The target is the His-Xaa-Ser system protein HxsD, from Verrucomicrobiota.

Target sequence: MLSKFSIDYIVQPQHNVRVFTHYTDDPVEVEDFLMHLLVSRTRIVAIRHDSVALTGHQFDKLLKNAAERIASTLLRESLSLDAELVKLRFGFAA

Starting antibody Fv, with heavy (HC) and light (LC) chains each numbered sequentially: VH: QVQLVQSGAEVKKPGASVKVSCKAFGYTFTVYSIHWVRQAPGQGLEWVGWISPFSGYTRYAQKFQGRVTMTRDTSISTAYMELSRLRSDDTAVYYCARNLGPEPPIIASWGQGTMVTVSS VL: DIQMTQSPSSVSASVGDRVTIACQASQYISDYLNWYQQRPGKAPQLLIYAADSLESGVPSRFSGSGSGTDFTLTINSLQPEDFATYYCQQNFGTPWTFGGGTKLEIK

The predicted pose of the binder on its target:
Amino acid sequence: MLSKFSIDYIVQPQHNVRVFTHYTDDPVEVEDFLMHLLVSRTRIVAIRHDSVALTGHQFDKLLKNAAERIASTLLRESLSLDAELVKLRFGFAA
Amino acid sequence: QVQLVQSGAEVKKPGASVKVSCKAFGYTFTVYSIHWVRQAPGQGLEWVGWISPFSGYTRYAQKFQGRVTMTRDTSISTAYMELSRLRSDDTAVYYCARNLGPEPPIIASWGQGTMVTVSS
Amino acid sequence: DIQMTQSPSSVSASVGDRVTIACQASQYISDYLNWYQQRPGKAPQLLIYAADSLESGVPSRFSGSGSGTDFTLTINSLQPEDFATYYCQQNFGTPWTFGGGTKLEIK
Repeated sequence: MLSKFSIDYIVQPQHNVRVFTHYTDDPVEVEDFLMHLLVSRTRIVAIRHDSVALTGHQFDKLLKNAAERIASTLLRESLSLDAELVKLRFGFAA
Repeated sequence: QVQLVQSGAEVKKPGASVKVSCKAFGYTFTVYSIHWVRQAPGQGLEWVGWISPFSGYTRYAQKFQGRVTMTRDTSISTAYMELSRLRSDDTAVYYCARNLGPEPPIIASWGQGTMVTVSS
Repeated sequence: DIQMTQSPSSVSASVGDRVTIACQASQYISDYLNWYQQRPGKAPQLLIYAADSLESGVPSRFSGSGSGTDFTLTINSLQPEDFATYYCQQNFGTPWTFGGGTKLEIK
């Protein structure tokens, strides 16, 4: 049985470009892992659900959610706000 | 230079809890996952779990589910592992370790280890 | 859980020998296999990641091979400092799991 989700990304090793795949059955881990890739500026190649590559619309939605969580975290820290207040003031979903 | 410095050895009785700290130096703490791995005396290595310091997301080995809690304080670049309801077979050296790079999750830089002894 | 089986559990060899350590996964893990060296009283150190990629600073006498379920670590021209226990470890699926270890003793 293949994992429910997989994320292909590129790591820039010193001399070799490699595609790696992160596997998980947990949708919360998918979003967390995308946050890691964005924060580390790692190139994202593909996201699959049940071995089917997500479309541009679905792909973009997952990355938007991850990016908003990054922004929300940074705003909470920089402005000393709680999570609910950040969501309200800046219009973030998560 | 990457360095992980752990808290000192602990002696505990069965049923107690222990909390081990792991302070990170020489890199951006929130970018790299922290793993916890243990080694009983004369035995092999056993992965306990990992924490993503930016988000706080954790994954534990099923064996420890319900007894382990991993946390972090990003303001002091410190990760923690707490193990509750200790048993004599929890006696081990507990290591924290960091990924080689931000990804993939390849365990590379290790702390010095913390001996936890559980005895009656 | 993915179980990792190492063989042999120990080996005695002389300086200059070639030593091969085997590691077998209980299921397909692609090339998501790492090798660690642990000297007595020390934390483990990464030698090889992704089955065959040598970590920076590791001597070229170490090499790894394999994919799928069967992997090997080879030490060419064994040196006195190679006395240690060696572990394989998979990072394909959680929980990450280690082999039982191979203790290398120098004759």

Every complex described here is a computed model, and every binding outcome is a prediction drawn from such models, not a measurement.

Round 1. Following HC V31F, how does the binder compare with the starting design, our first baseline?

Result: It is predicted to bind worse. HC Val31, in CDR-H1, only grazes the target's His36, Val39 and Ser40. With phenylalanine the binder cannot be placed reliably, perhaps because the ring needs more room than this helix allows. Valine stays.

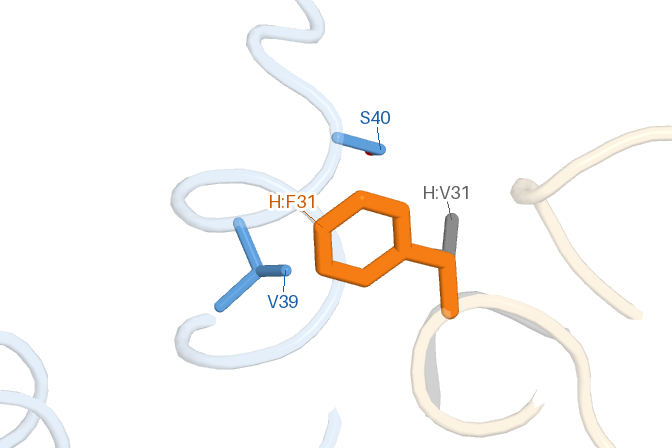
HC V31F overlaid on the baseline pose near target Val39 and Ser40, with the old side chain gray, the new one orange and target residues blue. The close-ups each come from a single predicted structure, whose polar contacts are dashed; the description keeps to bonds found in a majority of the models.

Round 2. Evaluate HC Y57L: better binder, worse binder, or equivalent?

Result: A far worse binder, by prediction. HC Tyr57, in CDR-H2, hydrogen bonds to the target's Asp26 and Glu29 and lies against Val28, Glu29 and Asp32. Leucine has neither the hydroxyl nor the flat ring, and no dependable complex emerges. Hydrophobic bulk alone seems insufficient.

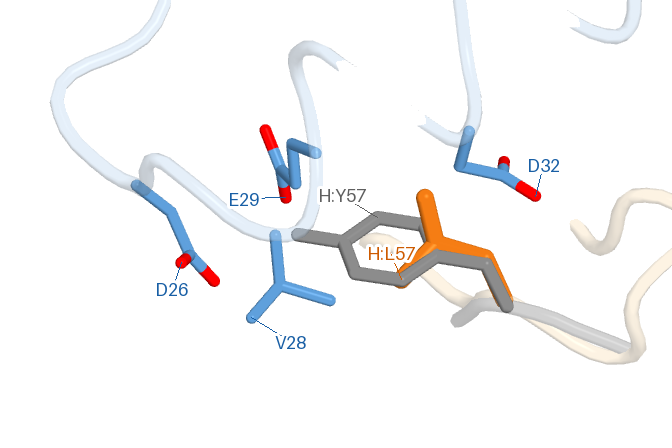
HC Y57L beside target Asp26, Val28, Glu29 and Asp32.

Round 3. Does HC Y57G compromise binding?

Result: Yes, predicted binding is severely compromised. Glycine has no side chain to replace the tyrosine's hydrogen bonds and packing, and it may also loosen the loop. The binder's position becomes uncertain, and the baseline stands.

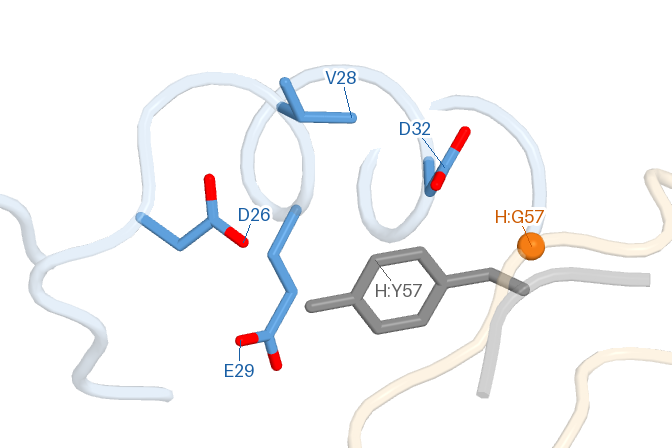
HC Y57G with target Asp26, Val28, Glu29 and Asp32.

Round 4. Weaker or stronger: the binder with HC Y57R?

Result: Much weaker, as computed. A positive charge might seem suited to the three acidic target residues around the tyrosine, yet arginine yields no trustworthy arrangement. Charge apparently cannot substitute for the ring's fit, so tyrosine is kept.

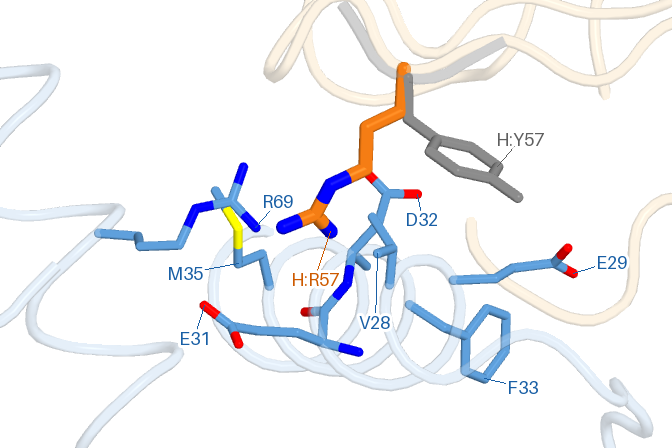
HC Y57R overlaid on the baseline pose among target Val28, Glu29, Glu31, Asp32, Phe33, Met35 and Arg69.

Round 5. Suppose HC P104F is introduced. What happens to binding?

Result: It is expected to improve. In CDR-H3, HC Pro104 rests on the target's Phe20, whereas phenylalanine reaches both Phe20 and Val11, plausibly burying more nonpolar surface. Elsewhere, HC Val31 meets target Val39, HC Tyr57 settles against target Asp26, and the HC Glu103 backbone hydrogen bonds to target Tyr9, although HC Phe54 loses target Leu74. This variant becomes the baseline.

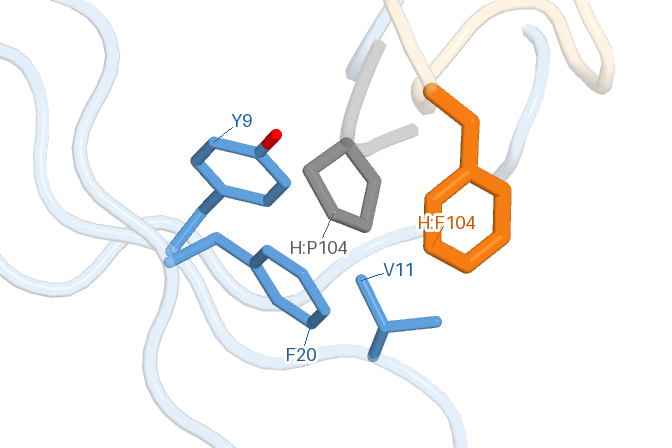
HC P104F near target Tyr9, Val11 and Phe20.

Round 6. Briefly: what does HC F54L do to binding?

Result: It improves it in the model. HC Phe54, in CDR-H2, contacts the target's Met35, Val39, Ile70 and Thr73. Leucine keeps the first two, gives up the others and adds His36. Next door, HC Ser55 gains packing with target Asp32 and a hydrogen bond from its backbone to target Arg69. A smaller hydrophobic group may let the loop sit more snugly. The change is carried forward.

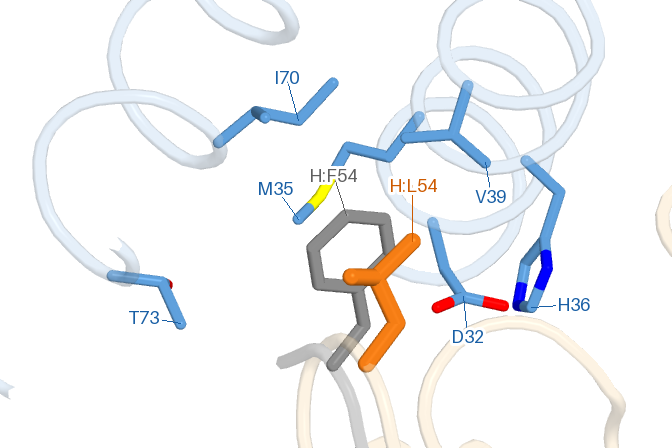
HC F54L among target Asp32, Met35, His36, Val39, Ile70 and Thr73.

Round 7. Following HC S55F, how does the binder compare with the baseline?

Result: It is predicted to bind far worse. HC Ser55 nestles against the target's Asp32 and Met35, hydrogen bonding to Asp32 and, through its backbone, to Arg69. Phenylalanine removes the hydroxyl and probably crowds this spot, though the model is too uncertain to show how. Serine remains.

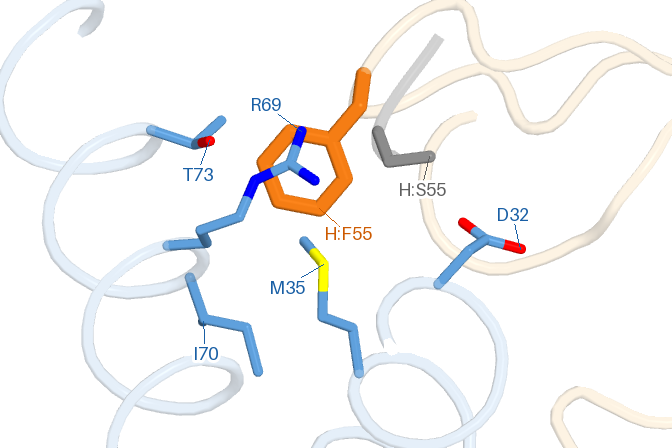
HC S55F overlaid on the baseline pose near target Asp32, Met35, Arg69, Ile70 and Thr73.

Round 8. Evaluate HC P105Q: better, worse, or equivalent?

Result: About equivalent in predicted binding. HC Pro105, in CDR-H3, brushes the target's Tyr9, His22 and Phe33, while glutamine brushes only His22. With such light contact, little seems to be at stake, and the baseline keeps proline.

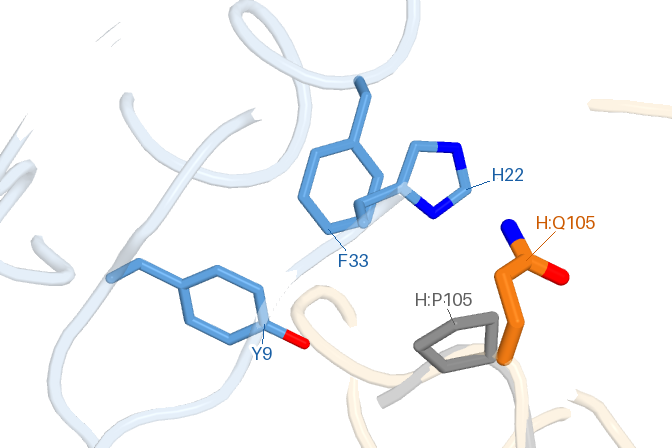
HC P105Q beside target Tyr9, His22 and Phe33.

Round 9. Does HC Y57K compromise binding?

Result: Yes, computed binding suffers badly. The baseline's tyrosine spreads across target Asp26, Val28, Glu29 and Asp32, while lysine leaves the binder without a clear placement. As with arginine, a flexible cation appears to be a poor replacement for a rigid ring with a polar tip. The change is dropped.

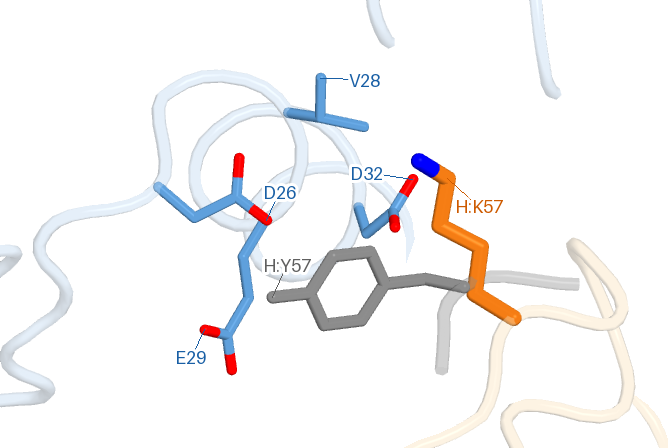
HC Y57K near target Asp26, Val28, Glu29 and Asp32.

Round 10. Weaker or stronger: the binder with HC T30L?

Result: Stronger, by prediction. HC Thr30, in CDR-H1, makes only glancing contact with the target's His36. Leucine instead leans on Thr73 in a target helix, suggesting that its longer nonpolar side chain covers surface the threonine cannot reach. It joins the baseline.

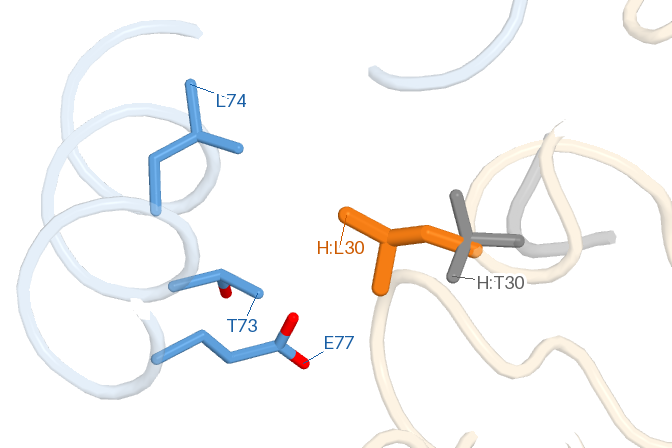
HC T30L beside target Thr73, Leu74 and Glu77.

Round 11. Suppose HC S55K is introduced. What happens to binding?

Result: It is expected to weaken sharply. Lysine could in principle swap the serine's hydrogen bond to target Asp32 for a salt bridge, but no convincing complex results. Together with phenylalanine, this suggests a site too tight for large side chains, and the target's Arg69 may also repel the added charge. Serine stays.

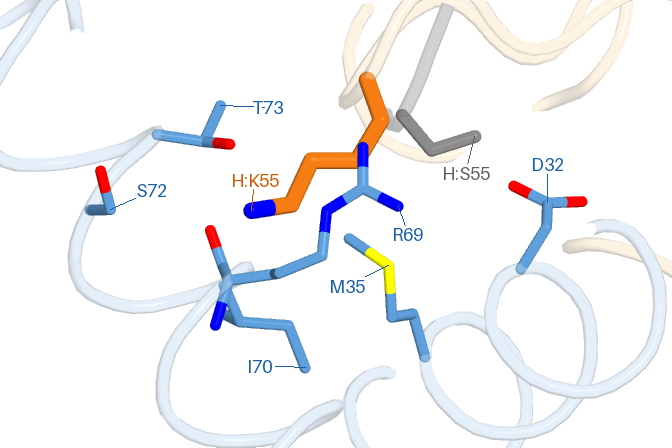
HC S55K overlaid on the baseline pose among target Asp32, Met35, Arg69, Ile70, Ser72 and Thr73.

Round 12. Briefly: what does LC Y49W do to binding?

Result: No appreciable effect is predicted. LC Tyr49, a framework residue, has no consistent contact with the target. Tryptophan reaches target Phe20, and HC Glu103 picks up target Thr42. The contacts do not explain why these gains bring no benefit. The baseline is unchanged.

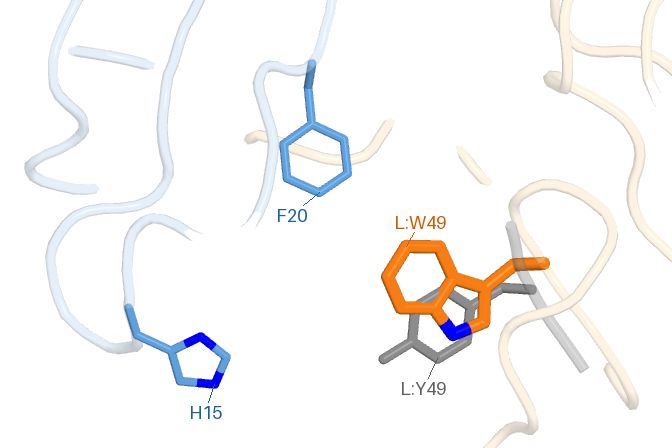
LC Y49W near target His15 and Phe20.

Round 13. Following HC L54Q, how does the binder compare with the baseline?

Result: Its modelled binding is far worse. HC Leu54 touches the target's Met35, His36 and Val39, whereas glutamine retains only Met35, and HC Ser55 stops packing against target Asp32. Since both leucine and phenylalanine suit this largely nonpolar patch chemically, the polar amide is the likely problem. Leucine is retained.

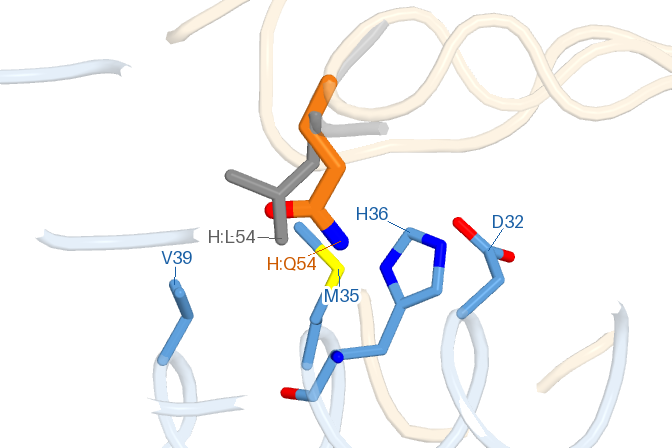
HC L54Q with target Asp32, Met35, His36 and Val39.

Round 14. Evaluate HC Y57A: better, worse, or equivalent?

Result: Far worse in predicted binding. Of the tyrosine's contacts, alanine keeps only the packing with target Asp32. HC Ser52 and HC Ser55 also lose their hydrogen bonds to that residue, and the backbone bond to target Arg69 goes too. New contacts from HC Glu103 to target Val11 and Thr42 do not compensate. The tyrosine, which stays, may help hold its neighbours in position.

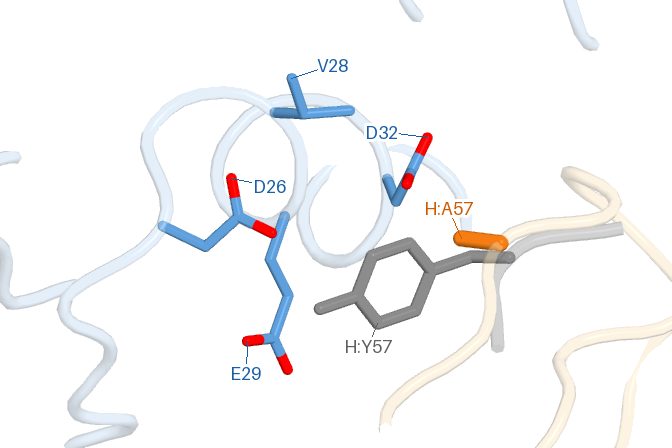
HC Y57A beside target Asp26, Val28, Glu29 and Asp32.

Round 15. Does LC Y32K compromise binding?

Result: It doesn't; it is predicted to strengthen it. LC Tyr32, in CDR-L1, hydrogen bonds to the backbone of target Thr21. Lysine preserves that bond and also lies against target Tyr23, so its flexible chain may suit this strand better. Meanwhile, HC Glu103 gains target Val11 and Thr42, and HC Pro105 gains target His22. Hydrogen bonds to target His36 from HC Ser52 and the HC Val31 backbone are lost, as is that from HC Tyr57 to target Glu29, so the benefit is hard to assign to one contact. The change is kept.

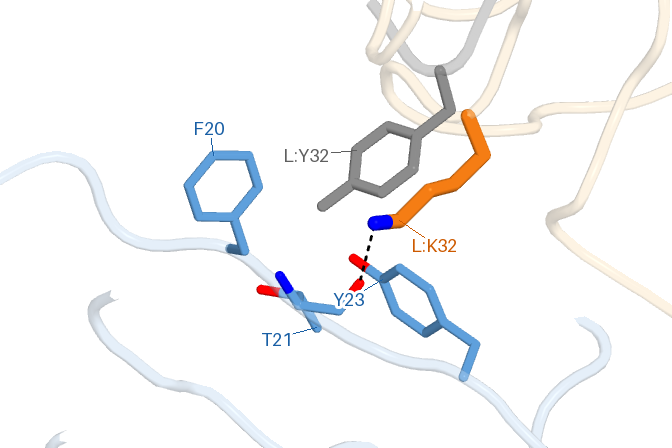
LC Y32K near target Phe20, Thr21 and Tyr23.

The best design overall combines HC T30L+F54L+P104F with LC Y32K, and is predicted to bind far better than the start, through a confidently modelled interface.

Final sequence: VH: QVQLVQSGAEVKKPGASVKVSCKAFGYTFLVYSIHWVRQAPGQGLEWVGWISPLSGYTRYAQKFQGRVTMTRDTSISTAYMELSRLRSDDTAVYYCARNLGPEFPIIASWGQGTMVTVSS VL: DIQMTQSPSSVSASVGDRVTIACQASQYISDKLNWYQQRPGKAPQLLIYAADSLESGVPSRFSGSGSGTDFTLTINSLQPEDFATYYCQQNFGTPWTFGGGTKLEIK

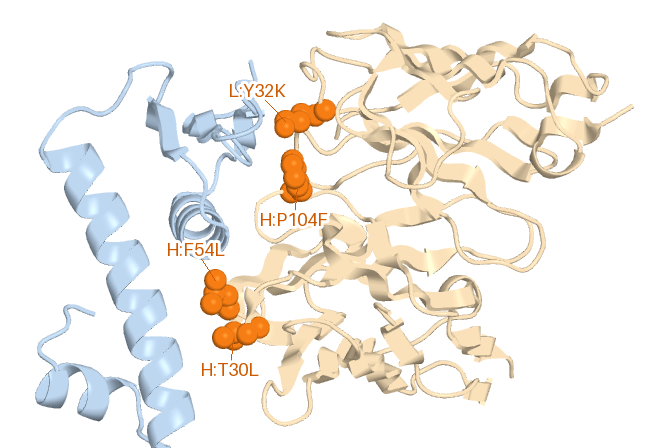
The whole final complex, with the target pale blue, the binder pale orange and the side chains that differ from the start as orange spheres.

What, then, does HxsD want from a binder? The predictions favor a closely fitted CDR-H2 along the target's Asp26 to Val39: the ring and hydroxyl of HC Tyr57 over the acidic patch, small hydrogen-bonding HC Ser55 at target Asp32, and a medium-sized hydrophobic residue, HC Leu54, on target Met35 and His36. Around that core they favor nonpolar reach, with HC Phe104 on target Val11 and Phe20 and HC Leu30 on target Thr73, along with a flexible hydrogen-bond donor, LC Lys32, at target Thr21 and Tyr23. Salt bridges from LC Asp31 and LC Asp52 to target Arg18 also appear in the model, though no round tests them.

The predictions disfavor a bulky ring at HC 31, large side chains at HC 55, a polar amide at HC 54, and small, aliphatic or positively charged replacements for HC Tyr57, however inviting the nearby acidic residues look.